The target was acetylpolyamine aminohydrolase.

Target sequence: MKVVYHDIFRLVYDYDPAAAKGRIDCIIDELHGAYEFIEPDPAQEADLLLVHQPGHIEYVKGNDTLYRVALFAAGGAIKAAELAYRGEPAFALVRPPGHHAGRNSCWGFCWFNNIAIAIEKLRRRGAVNKVLIVDIDLHFGDGTDNIYEDAPEVSYYHLYGMDGFRQCLSVYTDCDLVAVSAGFDMHVKDWGFILRTEDYKTIGKLIAGHARKFCGGKFFAVLEGGYNHQVLGKSVKALLEGFDAGR

Starting minibinder: MIVPVRLLLIKDKETGEVEVYVDDPEYQEEVVELFKSGKIKLEEVLKKADNVVEFETDDAIYYIVEAEIDL

Computed backbone of the complex, before any changes:
Amino acid sequence: MKVVYHDIFRLVYDYDPAAAKGRIDCIIDELHGAYEFIEPDPAQEADLLLVHQPGHIEYVKGNDTLYRVALFAAGGAIKAAELAYRGEPAFALVRPPGHHAGRNSCWGFCWFNNIAIAIEKLRRRGAVNKVLIVDIDLHFGDGTDNIYEDAPEVSYYHLYGMDGFRQCLSVYTDCDLVAVSAGFDMHVKDWGFILRTEDYKTIGKLIAGHARKFCGGKFFAVLEGGYNHQVLGKSVKALLEGFDAGR
Amino acid sequence: MIVPVRLLLIKDKETGEVEVYVDDPEYQEEVVELFKSGKIKLEEVLKKADNVVEFETDDAIYYIVEAEIDL
């Protein structure tokens, strides 16, 4: 699979743990040499409008640096979704995260809903219709849930632990694409104190296997949370190895 | 009122200043303000916590902790 990344995501600024010095580097260090890295273009304002109200976009524009980085985060998700649609599963190694950004609100250092923008760009042009979103971040993606609350074609599933995960996936047999909100803060050494590094490999294998069986092998993932620099890169690598094994 | 929260605490090695992040939007502003005002200190939180994950970078010491905060 391919990794979508831009050096702008190494930019450090205050009051954002996803922007902390060394966080992105700990992931790059694990993935470098094993995966092809592809640069995205930044999202256009028209792309943001597929999901967000204009007032929300203007609110985020109030910080020029944050807005520019957030455009690349959404652009990274768009690029990963385009690759997946073409039969090339991809991981968007981006920040800031997105799953707490709704149509007209945000919190948790999310500003634009990267995964939803990428999905809606494909859906708006008729490339896909039915999408399964699997959110493996510790936190419920309330922004994603808000965006799709009236859209039965897009199913949102939040993983709370390994028990029953295979069974829960098995009900989603009619989808064109799987999209993964890939957060790693459920790790035993992160905020969640639940999952081991190897559990991310199992998760990746199950998701890719499901996409192979029911979605033509089409899936992409977008980075969300994960804040322990000692395990984050290893957890991302484990997820990607799981994806490769389940493909 | 005593509430359980998850915290990410980042202590700058040079200045000693602590950045505080709370994983719950309901309590985020109030807990951050208690740290900024000095009503709660890093050392007090670490003494009382059952679980502390600690790691170090070149510039900072990171603490991930479950804590009970008296609001």
């Amino acid at each position: 699979m391919k990794v979508v990344y831009h050096d702008i995501f190494r930019l450090v600024y205050d009051y954002d743990p996803a922007a902390a010095k060394g966080r992105i580097d700990c992931i790059i260090d694990e993935l470098h040499g094993a995966y092809e890295f592809i640069e995205p273009d930044p999202a256009q304002e028209a792309d943001l409008l597929l999901v967000h109200q204009p007032g929300h976009i203007e609110y985020v524009k109030g910080n020029d640096t944050l807005y520019r980085v957030a455009l690349f985060a959404a652009g990274g998700a768009i690029k990963a979704a385009e690759l997946a649609y073409r039969g090339e599963p991809a991981f968007a190694l981006v920040r800031p995260p997105g799953h707490h950004a709704g149509r007209n609100s945000c919190w948790g250092f999310c500003w634009f809903n990267n995964i939803a923008i990428a999905i809606e760009k494909l859906r708006r042009r008729g490339a896909v219709n039915k999408v399964l979103i699997v959110d493996i971040d510790l936190h419920f993606g309330d922004g994603t849930d808000n965006i799709y609350e009236d859209a039965p074609e897009v199913s949102y599933y939040h993983l709370y632990g390994m028990d029953g995960f295979r069974q829960c996936l098995s009900v989603y047999t009619d989808c064109d694409l799987v999209a993964v909100s890939a957060g790693f803060d459920m790790h035993v050494k992160d905020w969640g104190f639940i999952l081991r590094t190897e559990d991310y490999k199992t998760i990746g294998k199950l998701i890719a296997g499901h996409a192979r069986k029911f979605c033509g092998g089409k899936f992409f993932a977008v980075l969300e949370g994960g804040y322990n620099h000692q395990v984050l890169g290893k957890s991302v690598k484990a997820l990607l190895e799981g994806f490769d094994a389940g493909r | 009122m005593i509430v359980p929260v998850r915290l990410l605490l980042i202590k700058d090695k040079e200045t000693g200043e602590v950045e505080v992040y709370v994983d719950d939007p309901e309590y985020q502003e109030e807990v951050v303000e208690l740290f900024k005002s000095g009503k709660i200190k890093l050392e007090e939180v670490l003494k009382k916590a059952d679980n502390v994950v600690e790691f170090e970078t070149d510039d900072a010491i990171y603490y991930i902790v479950e804590a009970e905060i008296d609001l």

Every structure described here, and every gain, loss or tie in binding, was computed rather than measured.

## Y21F+Y62W

Against the target, the Y21F+Y62W mutant was predicted to perform on a par with the starting design, which remained the current lead. On the binder's second strand, Tyr21 had rested against the target's Tyr15, Pro17 and Phe109 and hydrogen-bonded to the backbone of Asp16. Phe21 kept the packing but, lacking a hydroxyl, lost the bond.

On the fourth strand, Trp62 retained the tyrosine's contact with target His229 and also reached Ala20. Meanwhile, binder Val53 picked up target Phe193, and binder Ile64 let go of target Asn228. Either these changes mattered little or they cancelled out.

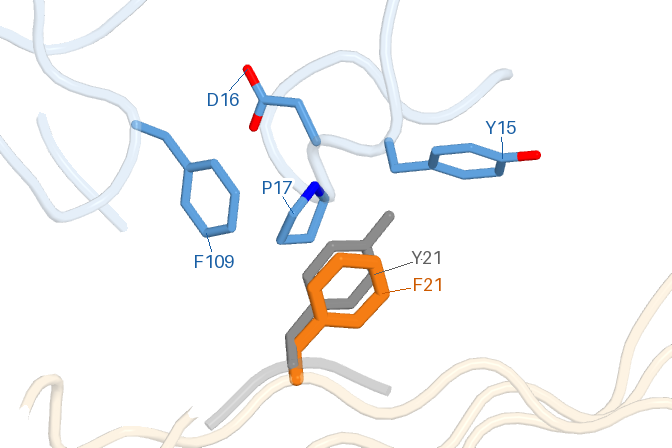
Y21F beside target Tyr15, Asp16, Pro17 and Phe109, with the old side chain in gray, the new one in orange and the target's residues in blue. These views use one predicted model apiece and draw its polar contacts as dashes; the text follows the consensus of the predictions, so the two can differ.

## F55Y+Y62F

The predictions marked F55Y+Y62F as probably a worse binder than the current lead. Phe55, on the binder's third strand, had lain against the target's Asn228, His229 and Gln230. Tyr55 kept those neighbors and added a hydrogen bond to the backbone of target Tyr227, while Phe62 traded target His229 for Ala20. The new bond may not have repaid the cost of pulling a hydroxyl out of water, but either substitution could have caused the decline.

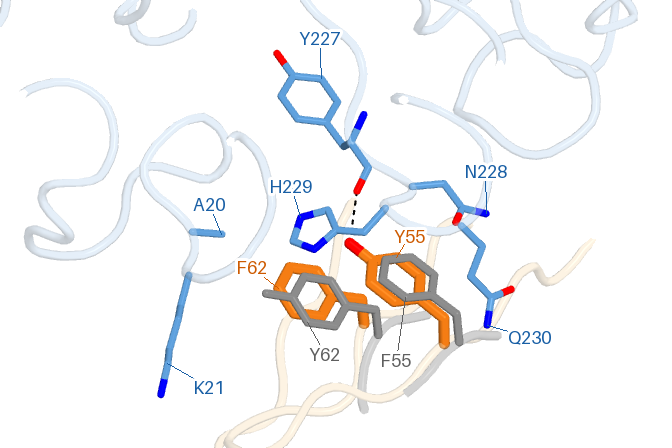
F55Y+Y62F with target Ala20, Lys21 and Tyr227 through Gln230.

## R6W+I64H

Benchmarked against the current lead, R6W+I64H ranked far lower for predicted binding. Arg6, on the binder's first strand, had leaned on target Trp191 and hydrogen-bonded to its backbone. Ile64, on the fourth, had touched the same tryptophan along with Asp190 and Asn228. The mutant could not be placed reliably on the target, so its contacts were unknown. Losing arginine's reach while making position 64 more polar plausibly disturbed the fit around Trp191.

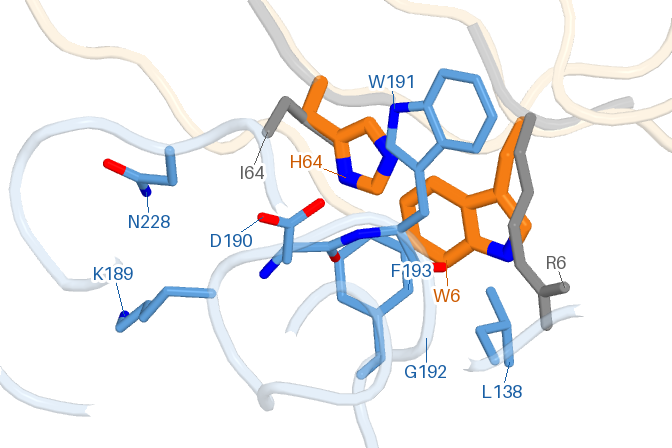
R6W+I64H laid onto the earlier design's pose, near target Leu138, Asp190, Trp191 and Asn228.

## L8I

Predicted binding after L8I was level with that of the current lead. Leu8, on the binder's first strand, had nestled against the target's Trp191 and Tyr227, and isoleucine kept both while adding Pro17. Elsewhere, binder Arg6, Tyr21 and Ile64 gained contacts with target Leu138, Asp16 and Tyr227, respectively. A hydrophobic side chain of the same size apparently did the same job. The extra contacts brought no clear benefit, and Leu8 stayed.

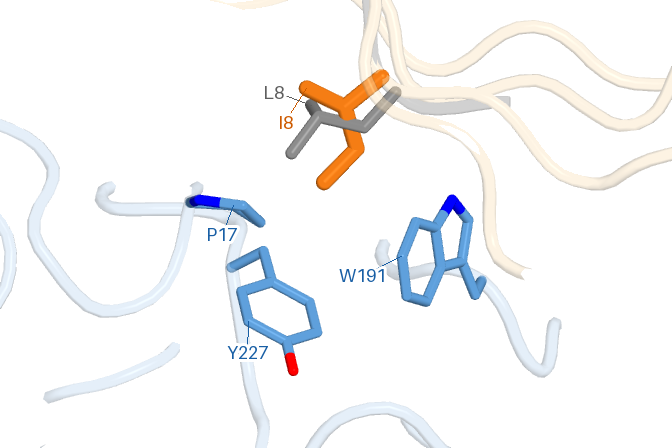
L8I with target Pro17, Trp191 and Tyr227.

## Q28I+V53Y

The Q28I+V53Y form was predicted to perform far worse against the target than the current lead. Gln28, in the binder's first helix, had made no lasting contact with the target, whereas Val53 on the third strand had sat against target Lys189. No trustworthy complex emerged for the mutant. A tyrosine may have been too large for the valine's space, although an effect of Ile28 on the helix could not be excluded.

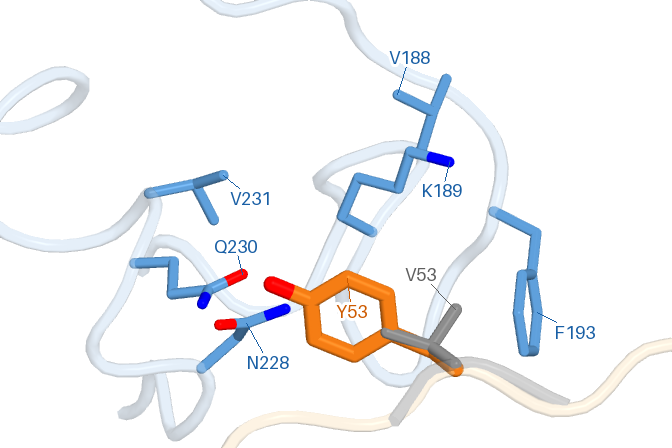
V53Y laid onto the earlier design's pose, among target Val188, Lys189, Phe193 and Asn228.

## Y21M+D23W

Y21M+D23W came out of the modelling as probably a much worse binder than the current lead. It removed the binder ring that had met the target's Tyr15, Pro17 and Phe109, together with its hydrogen bond to Asp16. It also put a bulky tryptophan in place of Asp23, a small binder loop residue beside target Trp191. The mutant's position on the target was uncertain, leaving lost aromatic packing and crowding in the loop as possible causes.

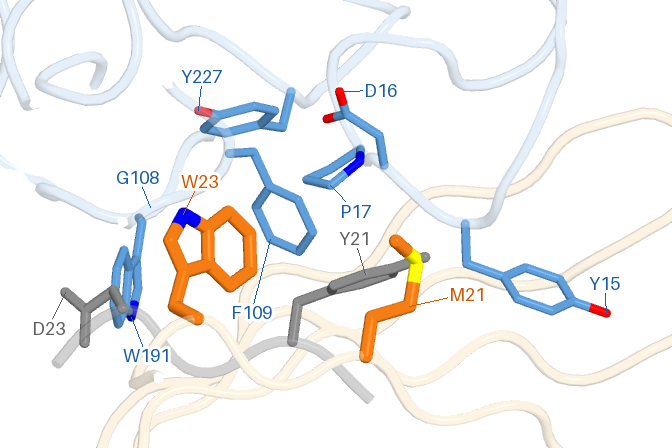
Y21M+D23W with target Tyr15, Asp16, Pro17, Phe109 and Trp191.

## F55E+T57Y

Compared with the current lead, the F55E+T57Y mutant ranked far lower for computed binding. Binder Phe55 had covered the target's Asn228, His229 and Gln230, while Thr57, in the following loop, had only grazed His229. The mutant had no dependable binding arrangement. Exchanging a broad ring for a charged carboxylate may have removed useful packing, and the larger residue at 57 may also have been hard to accommodate.

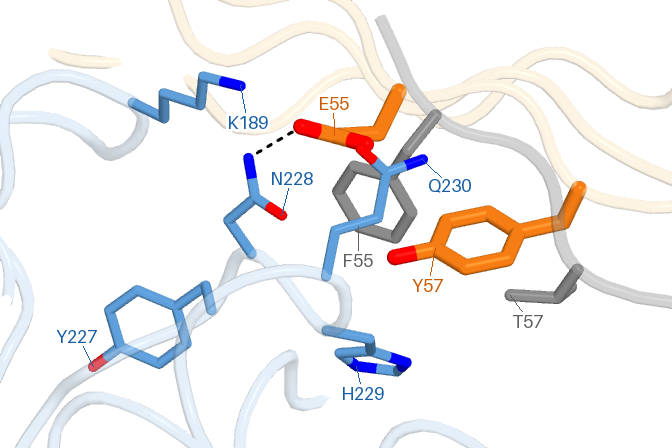
F55E+T57Y with target Lys189 and Tyr227 through Gln230.

## R6K+I64E

After R6K+I64E, modelled binding was far worse than that of the current lead, and no convincing complex was found. Lysine preserved the charge of binder Arg6 but not its flat guanidinium group, which may have mattered for the fit to target Trp191. Glutamate put a negative charge where binder Ile64 had touched the target's Asp190, Trp191 and Asn228. Burying one acid beside another is usually costly, though the two substitutions' effects could not be separated.

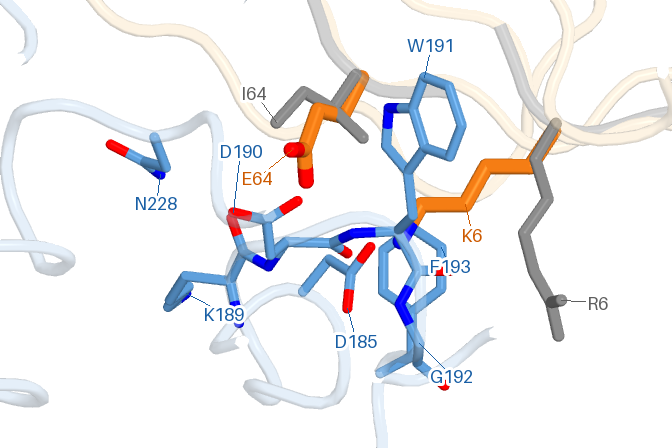
R6K+I64E laid onto the earlier design's pose, near target Lys189, Asp190, Trp191 and Asn228.

## E30R+A67K

Against the target, the E30R+A67K form was expected to do about as well as the current lead. Neither Glu30 in the binder's first helix nor Ala67 on its fourth strand had made a persistent target contact, and their replacements made none either. Extra positive charge away from the interface seemed to matter little, and the starting design stayed in place.

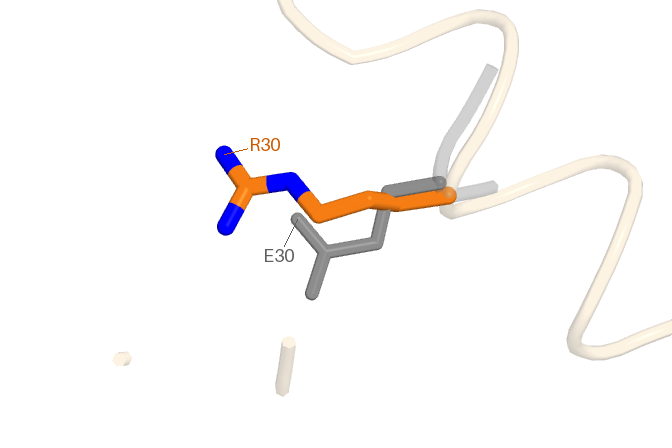
E30R, with no target residue close enough to be drawn.

## N51K+V53S

The predictions marked N51K+V53S as probably a better binder than the current lead. Both substitutions lay on the binder's third strand. Lys51 rested on target Phe193, as the asparagine had. Ser53 kept the valine's contact with target Lys189, added Phe193, and formed hydrogen bonds to the Lys189 backbone and to Asn228. A small hydroxyl-bearing side chain seemed well suited to these polar groups, although Ser53 was never tested without Lys51.

Elsewhere, binder Arg6 reached target Leu138 and binder Tyr21 settled against target Asp16, while the target's Tyr227 gained binder Phe55 as a neighbor and lost Leu8. This mutant became the current lead, carrying both substitutions forward.

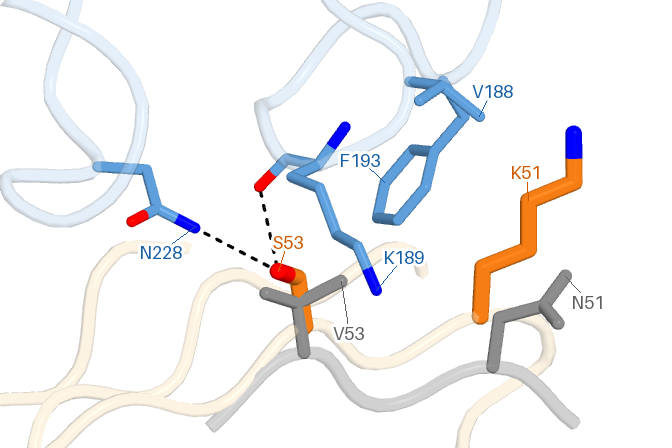
N51K+V53S with target Val188, Lys189, Phe193 and Asn228.

## D23F+I64R

Benchmarked against the new lead, D23F+I64R ranked far lower for predicted binding. In that lead, binder Asp23 had hydrogen-bonded to target His139 and touched both it and Trp191. Binder Ile64 had fitted among the target's Asp190, Trp191, Tyr227 and Asn228. The mutant could not be positioned with any certainty. A phenylalanine side chain could not replace the aspartate's hydrogen bond, and arginine may have been too long and polar for the partly aromatic site, even with Asp190 nearby.

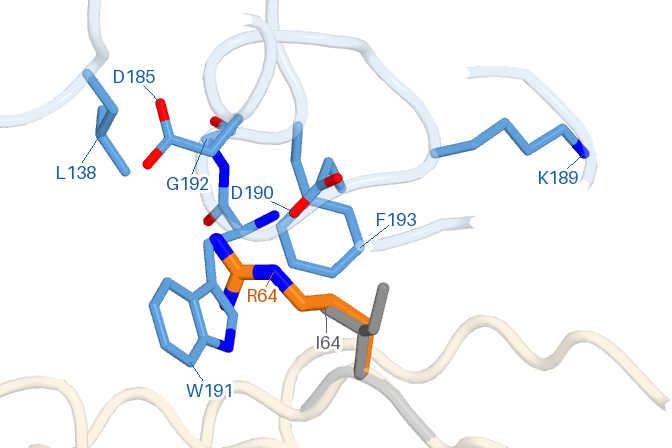
I64R laid onto the earlier design's pose, near target Asp185, Asp190, Trp191 and Phe193.

## L8P+D59N

Computed binding after L8P+D59N was far worse than that of the current lead. Binder Leu8 had pressed against target Trp191, and Asp59, in a binder loop, had formed a salt bridge with target Lys21. There was no reliable structure of the mutant complex to inspect. Proline lacks the backbone hydrogen used in strand pairing and may have distorted the sheet, while neutral asparagine could not sustain a salt bridge.

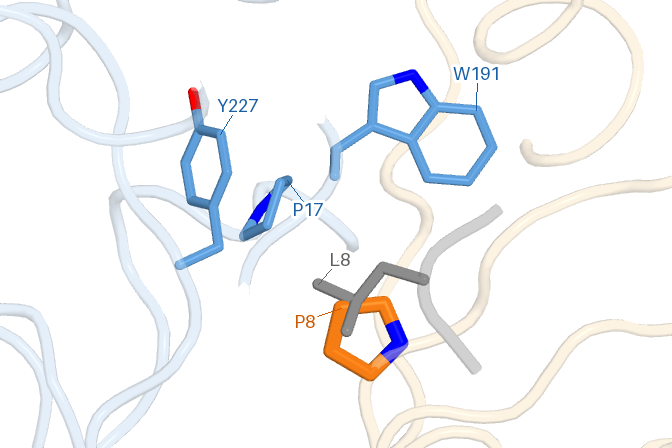
L8P with target Pro17, Trp191 and Tyr227.

## I64F

Against the target, the I64F form was predicted to perform better than the current lead. Binder Phe64 met the same target residues as the isoleucine: Asp190, Trp191, Tyr227 and Asn228. Around it, binder Leu8 gained target Pro17 and Tyr227, and binder Glu19 gained target Tyr15. In exchange, target Trp191 lost its packing with binder Arg6 and its hydrogen bond to the backbone of binder Leu7, and binder Tyr21 parted from target Asp16.

As the only substitution, I64F could be credited with the gain. Its larger, flat ring probably filled the space beside the target's aromatic side chains more fully. It joined N51K+V53S in the current lead.

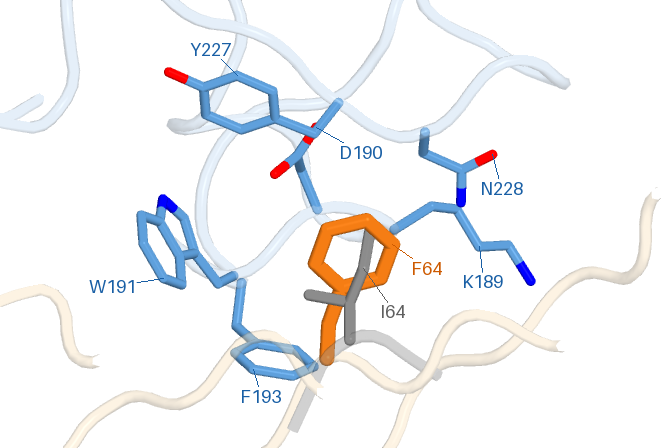
I64F among target Asp190, Trp191, Tyr227 and Asn228.

## L7V+L8G

L7V+L8G was modelled as probably a much worse binder than the current lead. On the binder's first strand, Leu7 had only brushed target Trp191, and Val7 had no regular partner on the target. Leu8 had spanned the target's Pro17, Trp191 and Tyr227, whereas Gly8 scarcely reached Trp191. Binder Arg6 resumed packing against that tryptophan, evidently without making up the difference. The missing side chain at 8 was the likelier cause, perhaps compounded by glycine loosening the strand, but it was not tested alone.

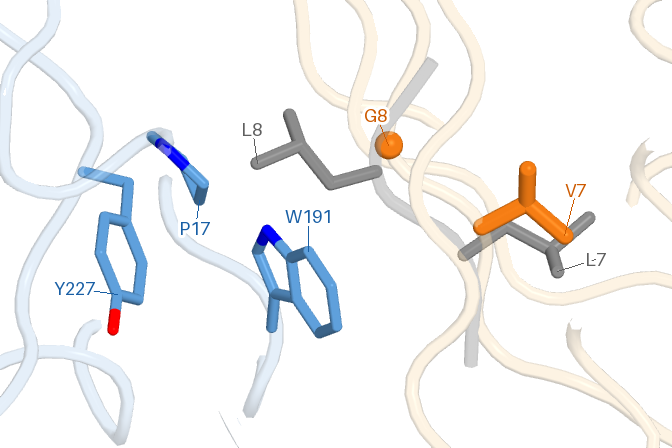
L7V+L8G with target Pro17, Trp191 and Tyr227.

## Y21W+Y62I

Set against the current lead, Y21W+Y62I ranked about equally for predicted binding. Binder Trp21 held on to the target's Pro17 and Phe109, gained Asp16, and gave up Tyr15 and Trp191. Binder Tyr62 had made only glancing contact with target Ala20, Tyr227 and His229, and Ile62 made none that lasted.

Binder Phe55 and Phe64 gained target Tyr227 and Phe193, respectively, while binder Glu19 lost target Tyr15 and the salt bridge from Asp59 to target Lys21 disappeared. The tie suggested that neither the bridge nor a ring at 62 was essential. The lead was unchanged.

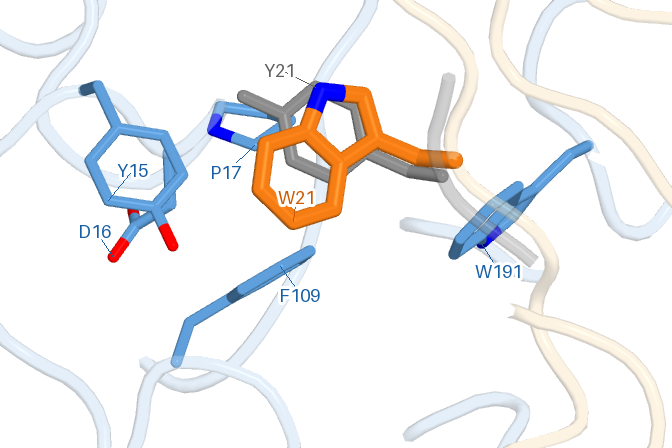
Y21W with target Tyr15, Asp16, Pro17, Phe109 and Trp191.

## What the predictions favored

The best design overall was N51K+V53S+I64F, which ranked far above the start for predicted binding and had a confidently modelled interface.

Final sequence: MIVPVRLLLIKDKETGEVEVYVDDPEYQEEVVELFKSGKIKLEEVLKKADKVSEFETDDAIYYFVEAEIDL

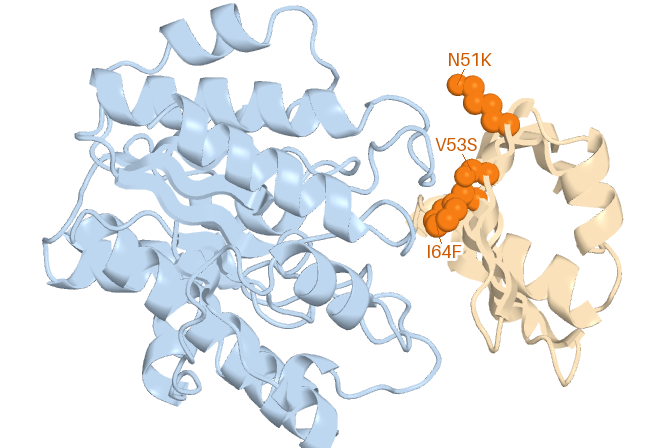
The whole final complex, with the target in pale blue, the binder in pale orange and the side chains changed by N51K+V53S+I64F as orange spheres.

The predictions favored a binder that set hydrophobic strand residues against the target's loops, especially around Trp191 and Tyr227. That meant phenylalanine at binder position 64 and leucine or isoleucine at 8. Binder Arg6 and Asp23 completed the surroundings of Trp191, with the arginine hydrogen-bonding to its backbone, and every mutant that replaced either fared far worse.

Near target Lys189 and Phe193, the preferred binder combination was a small, hydrogen-bonding serine at 53 with lysine at 51. Binder position 21 accepted tyrosine, phenylalanine or tryptophan against target Pro17 and Phe109, and position 55 did best as phenylalanine against target Asn228 through Gln230. Binder positions 30, 62 and 67 appeared more forgiving.

The predictions argued against polar or charged residues at 64, glycine or proline at 8, bulky rings at 23 or 53, and loss of the ring at 21 or 55. Each of those changes came paired with another substitution, so these cautions were less firmly established than the preference for Phe64.